A negatively charged surface wrapped around a greasy patch asks two things of a binder at once: positive charges to meet the acids, and nonpolar or aromatic side chains to cover the rest. Exposed backbone adds a third demand, for polar groups that can hydrogen bond to it. This is the problem posed by one face of a DUF4178 domain-containing protein from Acinetobacter, and the binder set against it is a nanobody. The structures and the binding outcomes here are all computed; they are plausible estimates, and nobody has measured them.

Target, DUF4178 domain-containing protein: MQEELLLLEQGYKLVYDLKDWLINKHYDIELTHKITLDTNSIGGLKGNYGLYATDEWWRNIDNGNIETYVTSGTIIGLNEENTFMETNKVTTIKLDNEEREIYGGVDFTNEEIEIRYRNLFKIGNKIVTFYVLDKLKEDDTWNDIIEGRLGILPLVNKIYIKDY

Starting nanobody: QVQLVESGGGLVRPGGSLRLSCAASGSTIDAYIMGWYRQAPGKQRELVARISFLRFFKYADSVKGRFTISRDNAKNAVYLQMNSLKPEDTAVYYCNAVDMTKDPEEYWGQGTQVTVSS

Co-folded model of the target and the binder:
Amino acid sequence: MQEELLLLEQGYKLVYDLKDWLINKHYDIELTHKITLDTNSIGGLKGNYGLYATDEWWRNIDNGNIETYVTSGTIIGLNEENTFMETNKVTTIKLDNEEREIYGGVDFTNEEIEIRYRNLFKIGNKIVTFYVLDKLKEDDTWNDIIEGRLGILPLVNKIYIKDY
Amino acid sequence: QVQLVESGGGLVRPGGSLRLSCAASGSTIDAYIMGWYRQAPGKQRELVARISFLRFFKYADSVKGRFTISRDNAKNAVYLQMNSLKPEDTAVYYCNAVDMTKDPEEYWGQGTQVTVSS
């Protein structure tokens, strides 16, 4: 909250908010719950902090019971696919104060955010990403964000971009 | 039982682009982990990209920034957009689906050839 207010004062714009993105995703959320609760499944979220996107889950984020992670850096690469059937945007980010790069994607299924802010996803713009680190049932890795961490899923919670 | 059919392979010059498609039938892919693998002659099959039912991604280091995996559950399909192709990308590309249960089942397509050559 306080960190996000400072970003807004610095001219960053909120271009992705997971809570807003999930408003019309009832089927996807229910599928996640089904897989978490299925004792026959070895994939999916473990449920340590409540079922994904429930009020309990959000409260655990707000109370600091779920680990969070923040990256800041500069967009140095874009794959933008305006194909016949779909559009995807995947960014390569040079992290501030580190020598490494990370490769992340943004799912633009929230049409309002995609239309309003697509021009901010440019090489050279500053980007700050807020992650929530949930737990997976198995020690698989979907994680290119935090090296050496097995069994976590870094969920993009919010993305801020500053036009240079 | 899911059947997977790849398409979109072909011959392309270095620096070019191809888009691979994987059409699934027999079952919906909603709860499957979907992936693209490739195998060059004389080499082991390797992961190129995979995408979860919540659209989380994983890419091989060799293709990051050049390839993009996507899924369209309404069309029961998975795609691989390949940009900035290099001769080293020459391989047969296979679509893969994994049912994540205690006794997981894995399904493979027949493959589509991608050749990157001048």
């Amino acid at each position: 909250m306080q960190e996000e207010l400072l970003l807004l004062e610095q001219g960053y714009k909120l271009v992705y908010d997971l809570k807003d993105w999930l408003i019309n995703k009832h089927y996807d959320i229910e599928l996640t719950h089904k897989i978490t609760l299925d004792t026959n499944s070895i994939g999916g979220l473990k449920g340590n902090y409540g079922l994904y996107a429930t009020d309990e889950w959000w409260r655990n984020i707000d109370n600091g019971n779920i680990e969070t992670y923040v990256t800041s850096g500069t967009i140095i690469g874009l794959n933008e696919e305006n194909t016949f059937m779909e559009t995807n945007k995947v960014t390569t980010i040079k992290l501030d104060n580190e020598e490494r790069e990370i490769y992340g994607g943004v799912d633009f299924t929230n049409e309002e955010i995609e239309i309003r802010y697509r021009n901010l996803f440019k090489i050279g713009n500053k980007i700050v990403t807020f992650y929530v680190l949930d737990k997976l049932k198995e020690d698989d890795t979907w994680n290119d964000i935090i090296e050496g961490r097995l069994g976590i899923l870094p969920l993009v919670n919010k993305i801020y971009i500053k036009d240079y | 039982q899911v059947q997977l059919v790849e398409s979109g392979g072909g011959l392309v010059r270095p620096g070019g682009s191809l888009r691979l498609s994987c059409a699934a039938s027999g079952s919906t892919i909603d709860a499957y982990i979907m992936g693209w693998y490739r195998q060059a002659p004389g080499k082991q099959r390797e992961l190129v990209a995979r995408i979860s039912f919540l659209r989380f991604f994983k890419y091989a280091d060799s293709v990051k920034g050049r390839f993009t995996i996507s899924r369209d559950n309404a069309k029961n399909a998975v795609y691989l957009q390949m940009n900035s192709l290099k001769p080293e990308d020459t391989a047969v590309y296979y679509c893969n689906a994994v049912d994540m249960t205690k006794d997981p089942e894995e399904y493979w397509g027949q493959g589509t050839q991608v050749t990157v050559s001048s």

Nanobody residues are numbered straight along the chain, not by an antibody scheme. In the starting model, the binder's R50, R55 and K58 paired with the target's D140, D107 and D144. Binder F53 covered L31 and I35, while F56 lay against W142, L153 and L155. Each mutant below was compared with the working design, meaning the best predicted binder so far.

### F53→Y + F57→Q + P104→E

Binding to the target after F53→Y, F57→Q and P104→E was predicted to improve, so this mutant became the working design. Binder F53 had packed on the target's L31 and I35; Y53 packed on T32 and I35. P104 had made no steady contact, whereas the E104 side chain hydrogen bonded to the backbone of I42 and G43. Q57 still made only slight contact. The new hydrogen bonds may have helped, but the three edits came together and can't be ranked.

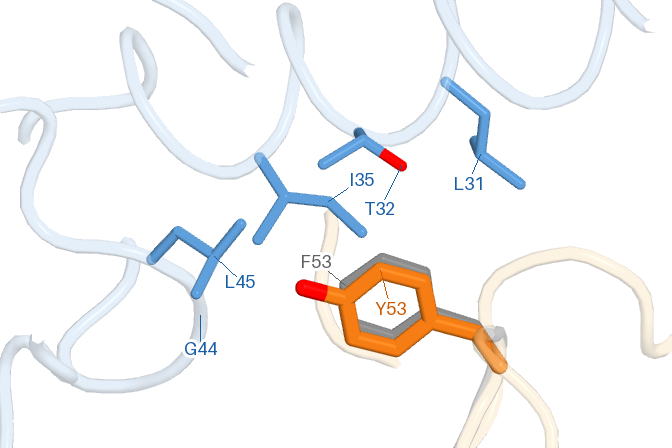
F53→Y near target residues L31, T32, I35, G44 and L45, with the old side chain in gray, the new one in orange and the target in blue. In every panel, a dashed line is a polar contact in that particular model; the text goes by what most predictions agree on, which may be fewer bonds.

### Q57→F + M100→A + E104→A

With Q57→F, M100→A and E104→A, the binder was predicted to bind more weakly than the working design, which was kept. F57 now packed on the target's V90 and G104. A100 kept contact with I35 but lost M100's packing on G43, and A104 lost every steady contact E104 had made. Alanine is small and can't replace glutamate's side-chain hydrogen bonds, a likely part of the loss.

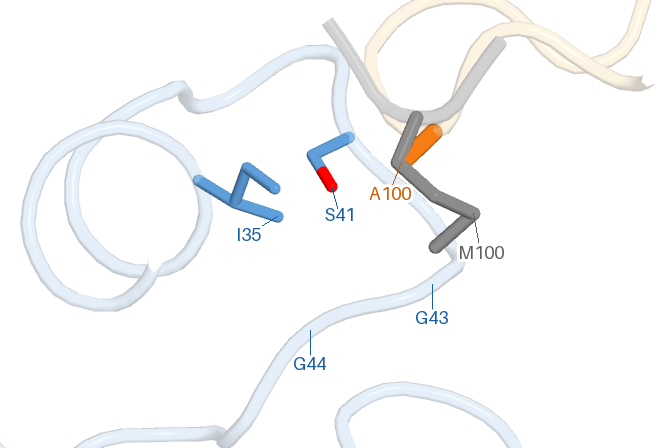
M100→A beside target residues I35, S41, G43 and G44.

### R55→K + F56→Y

The binder was changed by R55→K and F56→Y, with no net effect expected on binding, so the working design stayed as it was. K55 kept the salt bridges to the target's E86 and D107. Y56 still packed on L153 and L155 and added a hydrogen bond to the backbone of V156. The likely reason for the tie is that both edits conserved the main chemistry: positive charge at 55, an aromatic ring at 56.

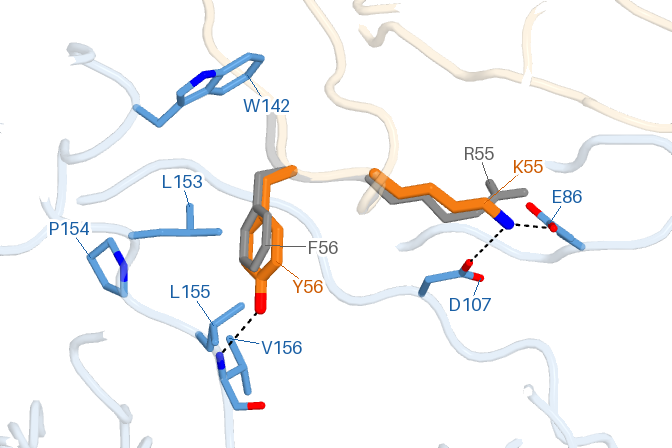
R55→K and F56→Y near target residues E86, D107, W142, L153, P154, L155 and V156.

### R55→F + F56→Y + Y59→V

Binding after R55→F, F56→Y and Y59→V was predicted to fall sharply, and the working design was retained. No trustworthy placement emerged for this mutant, so its new contacts can't be read. Before the edits, R55 paired with the target's E86 and D107, and Y59 packed on Y103. Phenylalanine has no charge to offer those acids, which probably hurt. F56→Y had just been tolerated alongside R55→K, so it is a less likely culprit by itself.

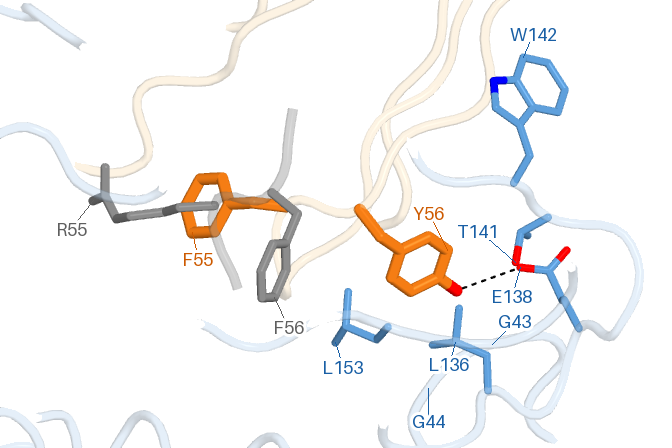
R55→F and F56→Y, with target residues G43, G44, L136, E138, T141, W142 and L153.

### L54→E + Y59→D

Carrying L54→E and Y59→D, this mutant was predicted to bind far more weakly than the working design, which was not replaced. L54 had packed on the target's T32 and Y59 on Y103; the model gave no reliable pose for their replacements. Both edits put a negative charge where there had been none, a poor match for a surface this rich in acids. That is an inference, and the two edits weren't separated.

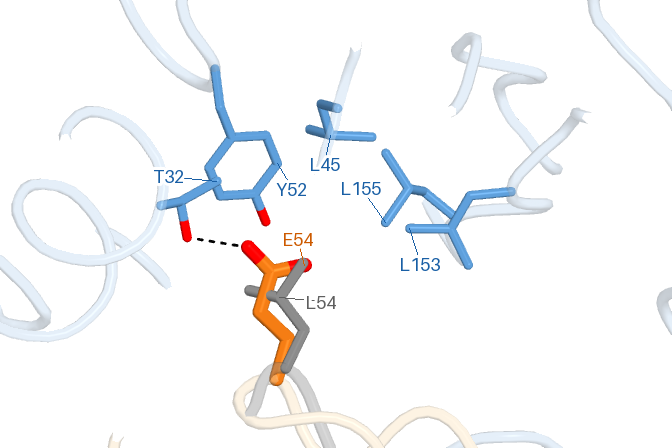
L54→E near target residues T32, L45, Y52, L153 and L155.

### R50→G + Y53→I + F56→I

The binder was changed by R50→G, Y53→I and F56→I, and severe impairment of binding was predicted; the working design carried on. R50 had formed a salt bridge with the target's D140, hydrogen bonded to the backbone of T141 and packed on W142. Glycine has no side chain to do any of this, a plausible cause of the drop. The two lost aromatic rings may also have mattered, but the mutant's own pose was too uncertain to tell.

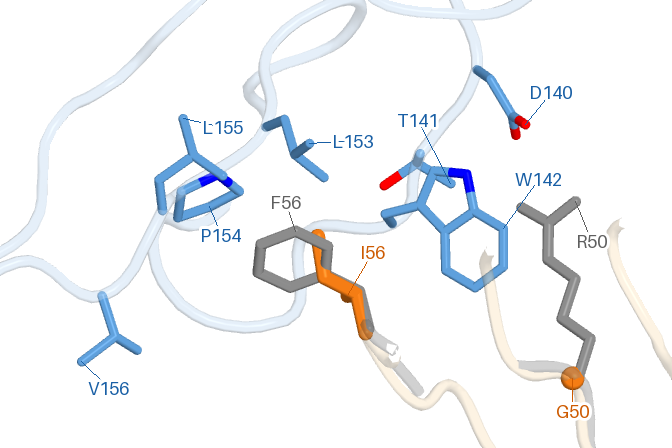
R50→G and F56→I laid onto the earlier design's pose, near target residues D140, T141, W142, L153, P154, L155 and V156.

### I33→N + L54→I + F56→N

Binding after I33→N, L54→I and F56→N was predicted to improve, and this mutant became the new working design. N33 still packed on the target's W142. I54 kept T32 and added L45. N56 gave up L155 but packed on W142 and L153, and its side chain hydrogen bonded to the backbone of P154. Nearby, Y53 gained a hydrogen bond to the backbone of L45. More polar bonding without losing the greasy contacts is a reasonable explanation, though no single edit can claim it.

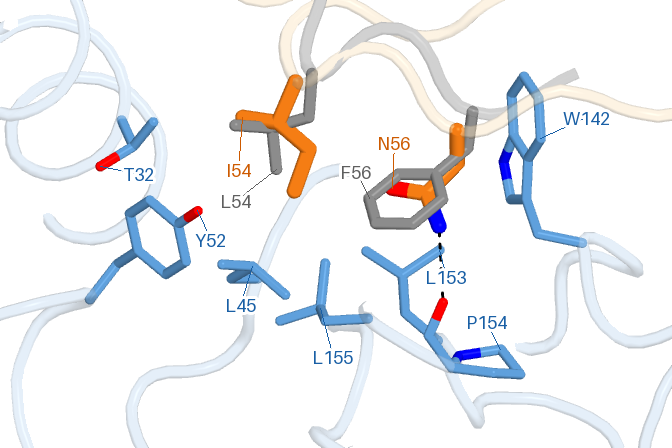
L54→I and F56→N near target residues T32, L45, Y52, W142, L153, P154 and L155.

### Y53→H + I54→V

Given Y53→H and I54→V, the binder was expected to bind more weakly than the working design, which was left unchanged. Y53 had packed on the target's T32, I35 and G44 and hydrogen bonded to the backbone of L45; H53 kept only I35. V54 held T32 but lost L45. Valine is smaller than isoleucine, so reduced coverage probably contributed, along with the lost hydrogen bond.

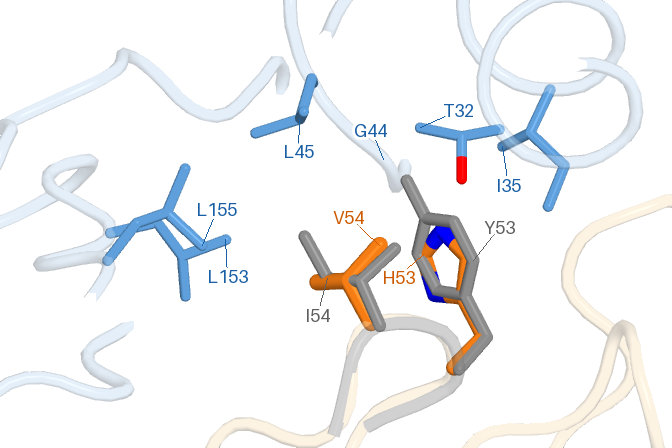
Y53→H and I54→V near target residues T32, I35, G44, L45, L153 and L155.

### R50→K + S52→I + Y53→T

The binder was changed by R50→K, S52→I and Y53→T. The predicted consequence was a large impairment, and the working design remained in place. R50 had paired with the target's D140, S52 had packed on W142, and Y53 had spanned T32, I35 and G44. No dependable pose was found to show what replaced these contacts. Lysine keeps the positive charge, so charge loss isn't the answer; threonine's lack of an aromatic ring at 53 may be part of it.

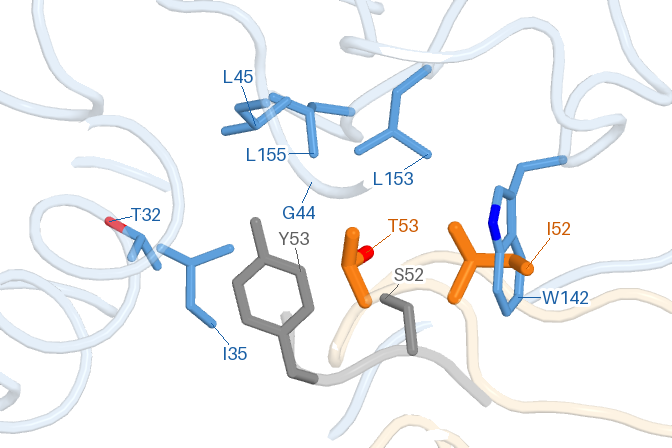
S52→I and Y53→T laid onto the earlier design's pose, near target residues T32, I35, G44, L45, W142, L153 and L155.

### A31→L + I51→L + D103→E

Binding after A31→L, I51→L and D103→E was predicted to drop steeply, so the working design was kept. The binder's A31 had packed on the target's own L31, while I51 and D103 had made only marginal contact with W142 and N40. These are conservative swaps on paper, and the earlier contacts don't explain so large a loss. The mutant's pose was too unsure to help.

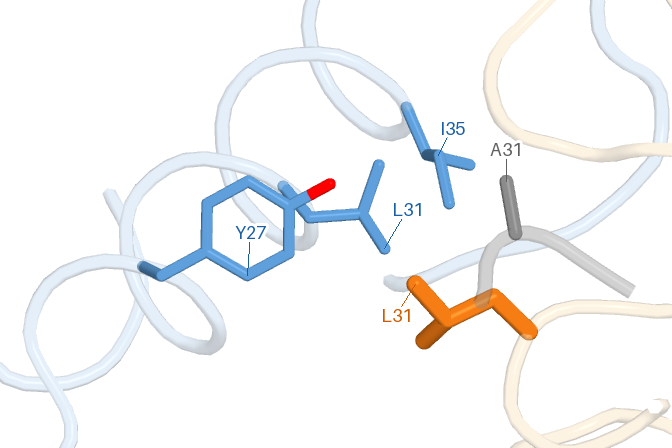
A31→L on the binder, near target residues Y27, L31 and I35.

### R50→D + I54→W + N56→F

With R50→D, I54→W and N56→F, the mutant was predicted to bind far more weakly than the working design, which stood. R50 had paired with the target's D140; aspartate would bring a negative charge toward another negative charge, the likeliest problem. I54 had packed on T32 and L45, and N56 had bonded to the backbone of P154. Phenylalanine at 56 had served in earlier working designs, so it is unlikely to be ruinous alone. The new pose couldn't be trusted.

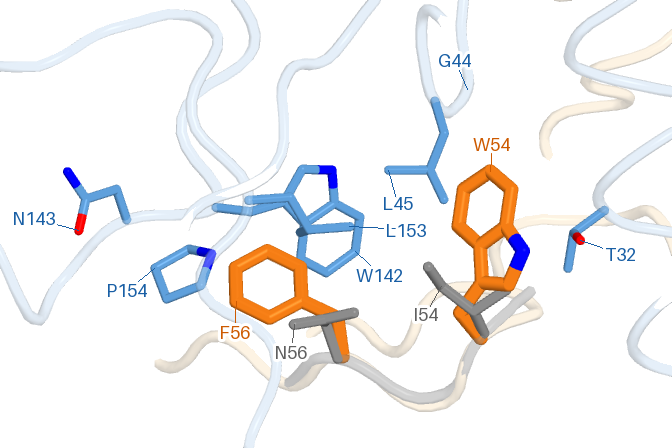
I54→W and N56→F laid onto the earlier design's pose, near target residues T32, G44, L45, W142, N143, L153 and P154.

### N33→Y + Y59→L + M100→K

The binder was changed by N33→Y, Y59→L and M100→K, with strong impairment predicted for binding; the working design was not updated. There were real gains: Y33 hydrogen bonded to the backbone of the target's G44, and K100 formed a salt bridge with E138. But the whole pose shifted. L59 lost Y103, K100 lost I35, and the binder's R55 lost its salt bridge with E86. The new bonds probably didn't repay those losses.

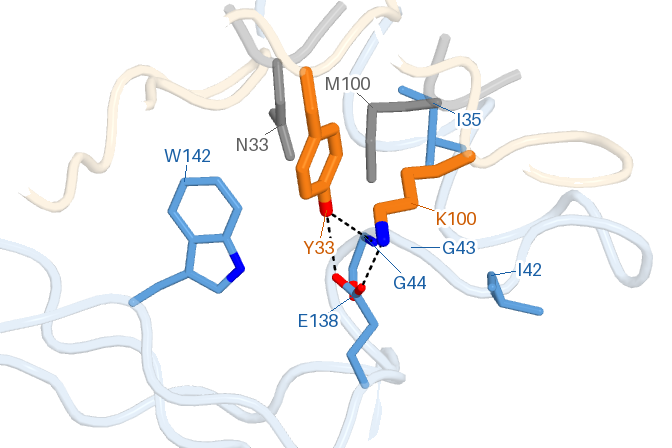
N33→Y and M100→K near target residues I35, I42, G43, G44, E138 and W142.

### D30→N + S52→R + E104→P

Binding after D30→N, S52→R and E104→P was predicted to decline greatly, and the working design was retained. N30 lost a hydrogen bond to the target's Y27 but still packed there and reached L31. R52 made a salt bridge with D140, a residue R50 already served. P104 kept only its packing on I42, losing E104's hydrogen bonds to S41 and to the backbone of I42 and G43. Proline's side chain can't form such bonds, which likely counted against it.

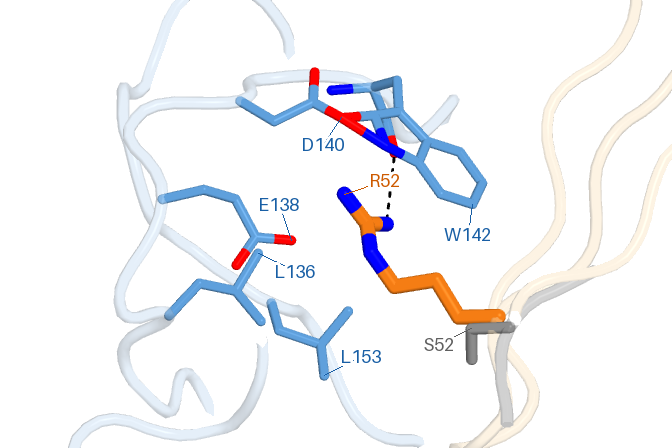
S52→R near target residues L136, E138, D140, W142 and L153.

### D30→N + D103→Y

Bearing D30→N and D103→Y, the binder was predicted to bind more strongly than the working design and took its place. N30 packed on the target's Y27 and L31 and hydrogen bonded to D28. Y103 packed on N40 and hydrogen bonded to it, where D103 had made only faint contact. Removing two negative charges from a binder facing an acidic surface may have helped, though the edits' shares are unknown.

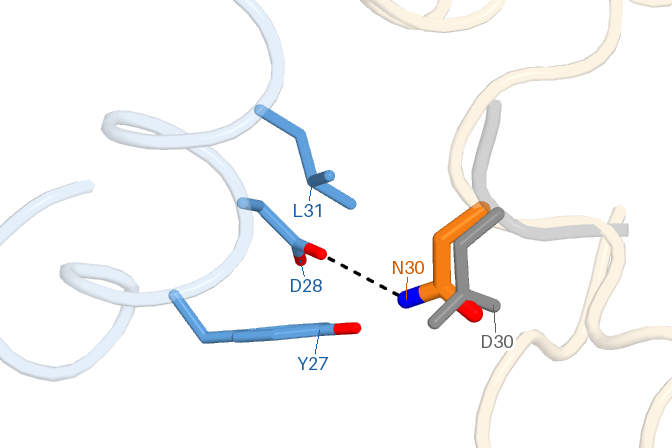
D30→N near target residues Y27, D28 and L31.

### Y53→V + M100→A + Y103→D

The binder was changed by Y53→V, M100→A and Y103→D, and the prediction was severe impairment, leaving the working design untouched. Y53 had covered the target's T32, I35 and G44 and bonded to the backbone of L45; M100 had packed on I35 and G43; Y103 had held N40. Smaller side chains at 53 and 100 would cover less of the greasy patch, a likely factor. No credible pose was available to confirm it.

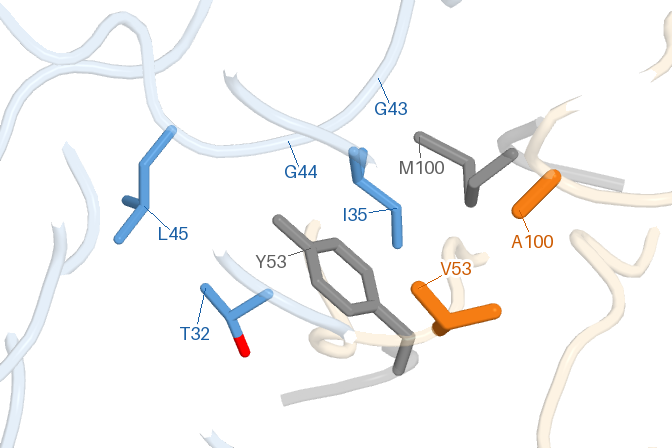
Y53→V and M100→A near target residues T32, I35, G43, G44 and L45.

### The final design

The best predicted binder was the D30→N + D103→Y mutant, which also carried the edits kept earlier: I33→N, F53→Y, L54→I, F56→N, F57→Q and P104→E. It was predicted to bind far more strongly than the starting nanobody.

Final nanobody: QVQLVESGGGLVRPGGSLRLSCAASGSTINAYNMGWYRQAPGKQRELVARISYIRNQKYADSVKGRFTISRDNAKNAVYLQMNSLKPEDTAVYYCNAVDMTKYEEEYWGQGTQVTVSS

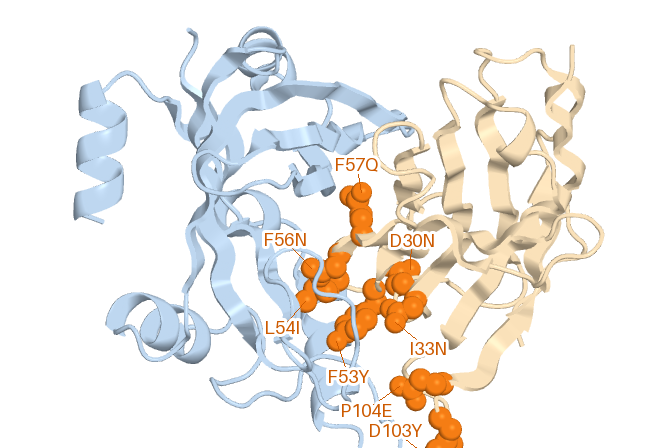
The whole final complex, with the target in pale blue, the binder in pale orange and the side chains that differ from the start as orange spheres.

### What this target wants from a binder

The predictions favor positive charge opposite the target's acids. At 55, arginine and lysine both served, facing E86 and D107. At 50, arginine facing D140 is the safe choice: glycine, lysine and aspartate all appeared in much weaker mutants, though never alone.

Position 53 favors an aromatic ring that can also hydrogen bond, and tyrosine did both beside I35 and L45. Isoleucine, histidine, threonine and valine all came with losses. Position 54 favors a midsized greasy side chain, with isoleucine the best seen; glutamate and tryptophan accompanied large drops. Keep tyrosine at 59 against Y103, since valine, aspartate and leucine all coincided with large drops.

Position 56 is more flexible: phenylalanine, tyrosine and asparagine all worked in some setting. Methionine at 100 and glutamate at 104 look worth keeping, the latter for its hydrogen bonds around S41 to G43. Asparagine at 30 and tyrosine at 103 did well together, but neither was tested alone.

Above all, the predictions advise against adding negative charge to the binder's central contacts, or trading away a side chain that both packs and hydrogen bonds for one that can do only part of the job.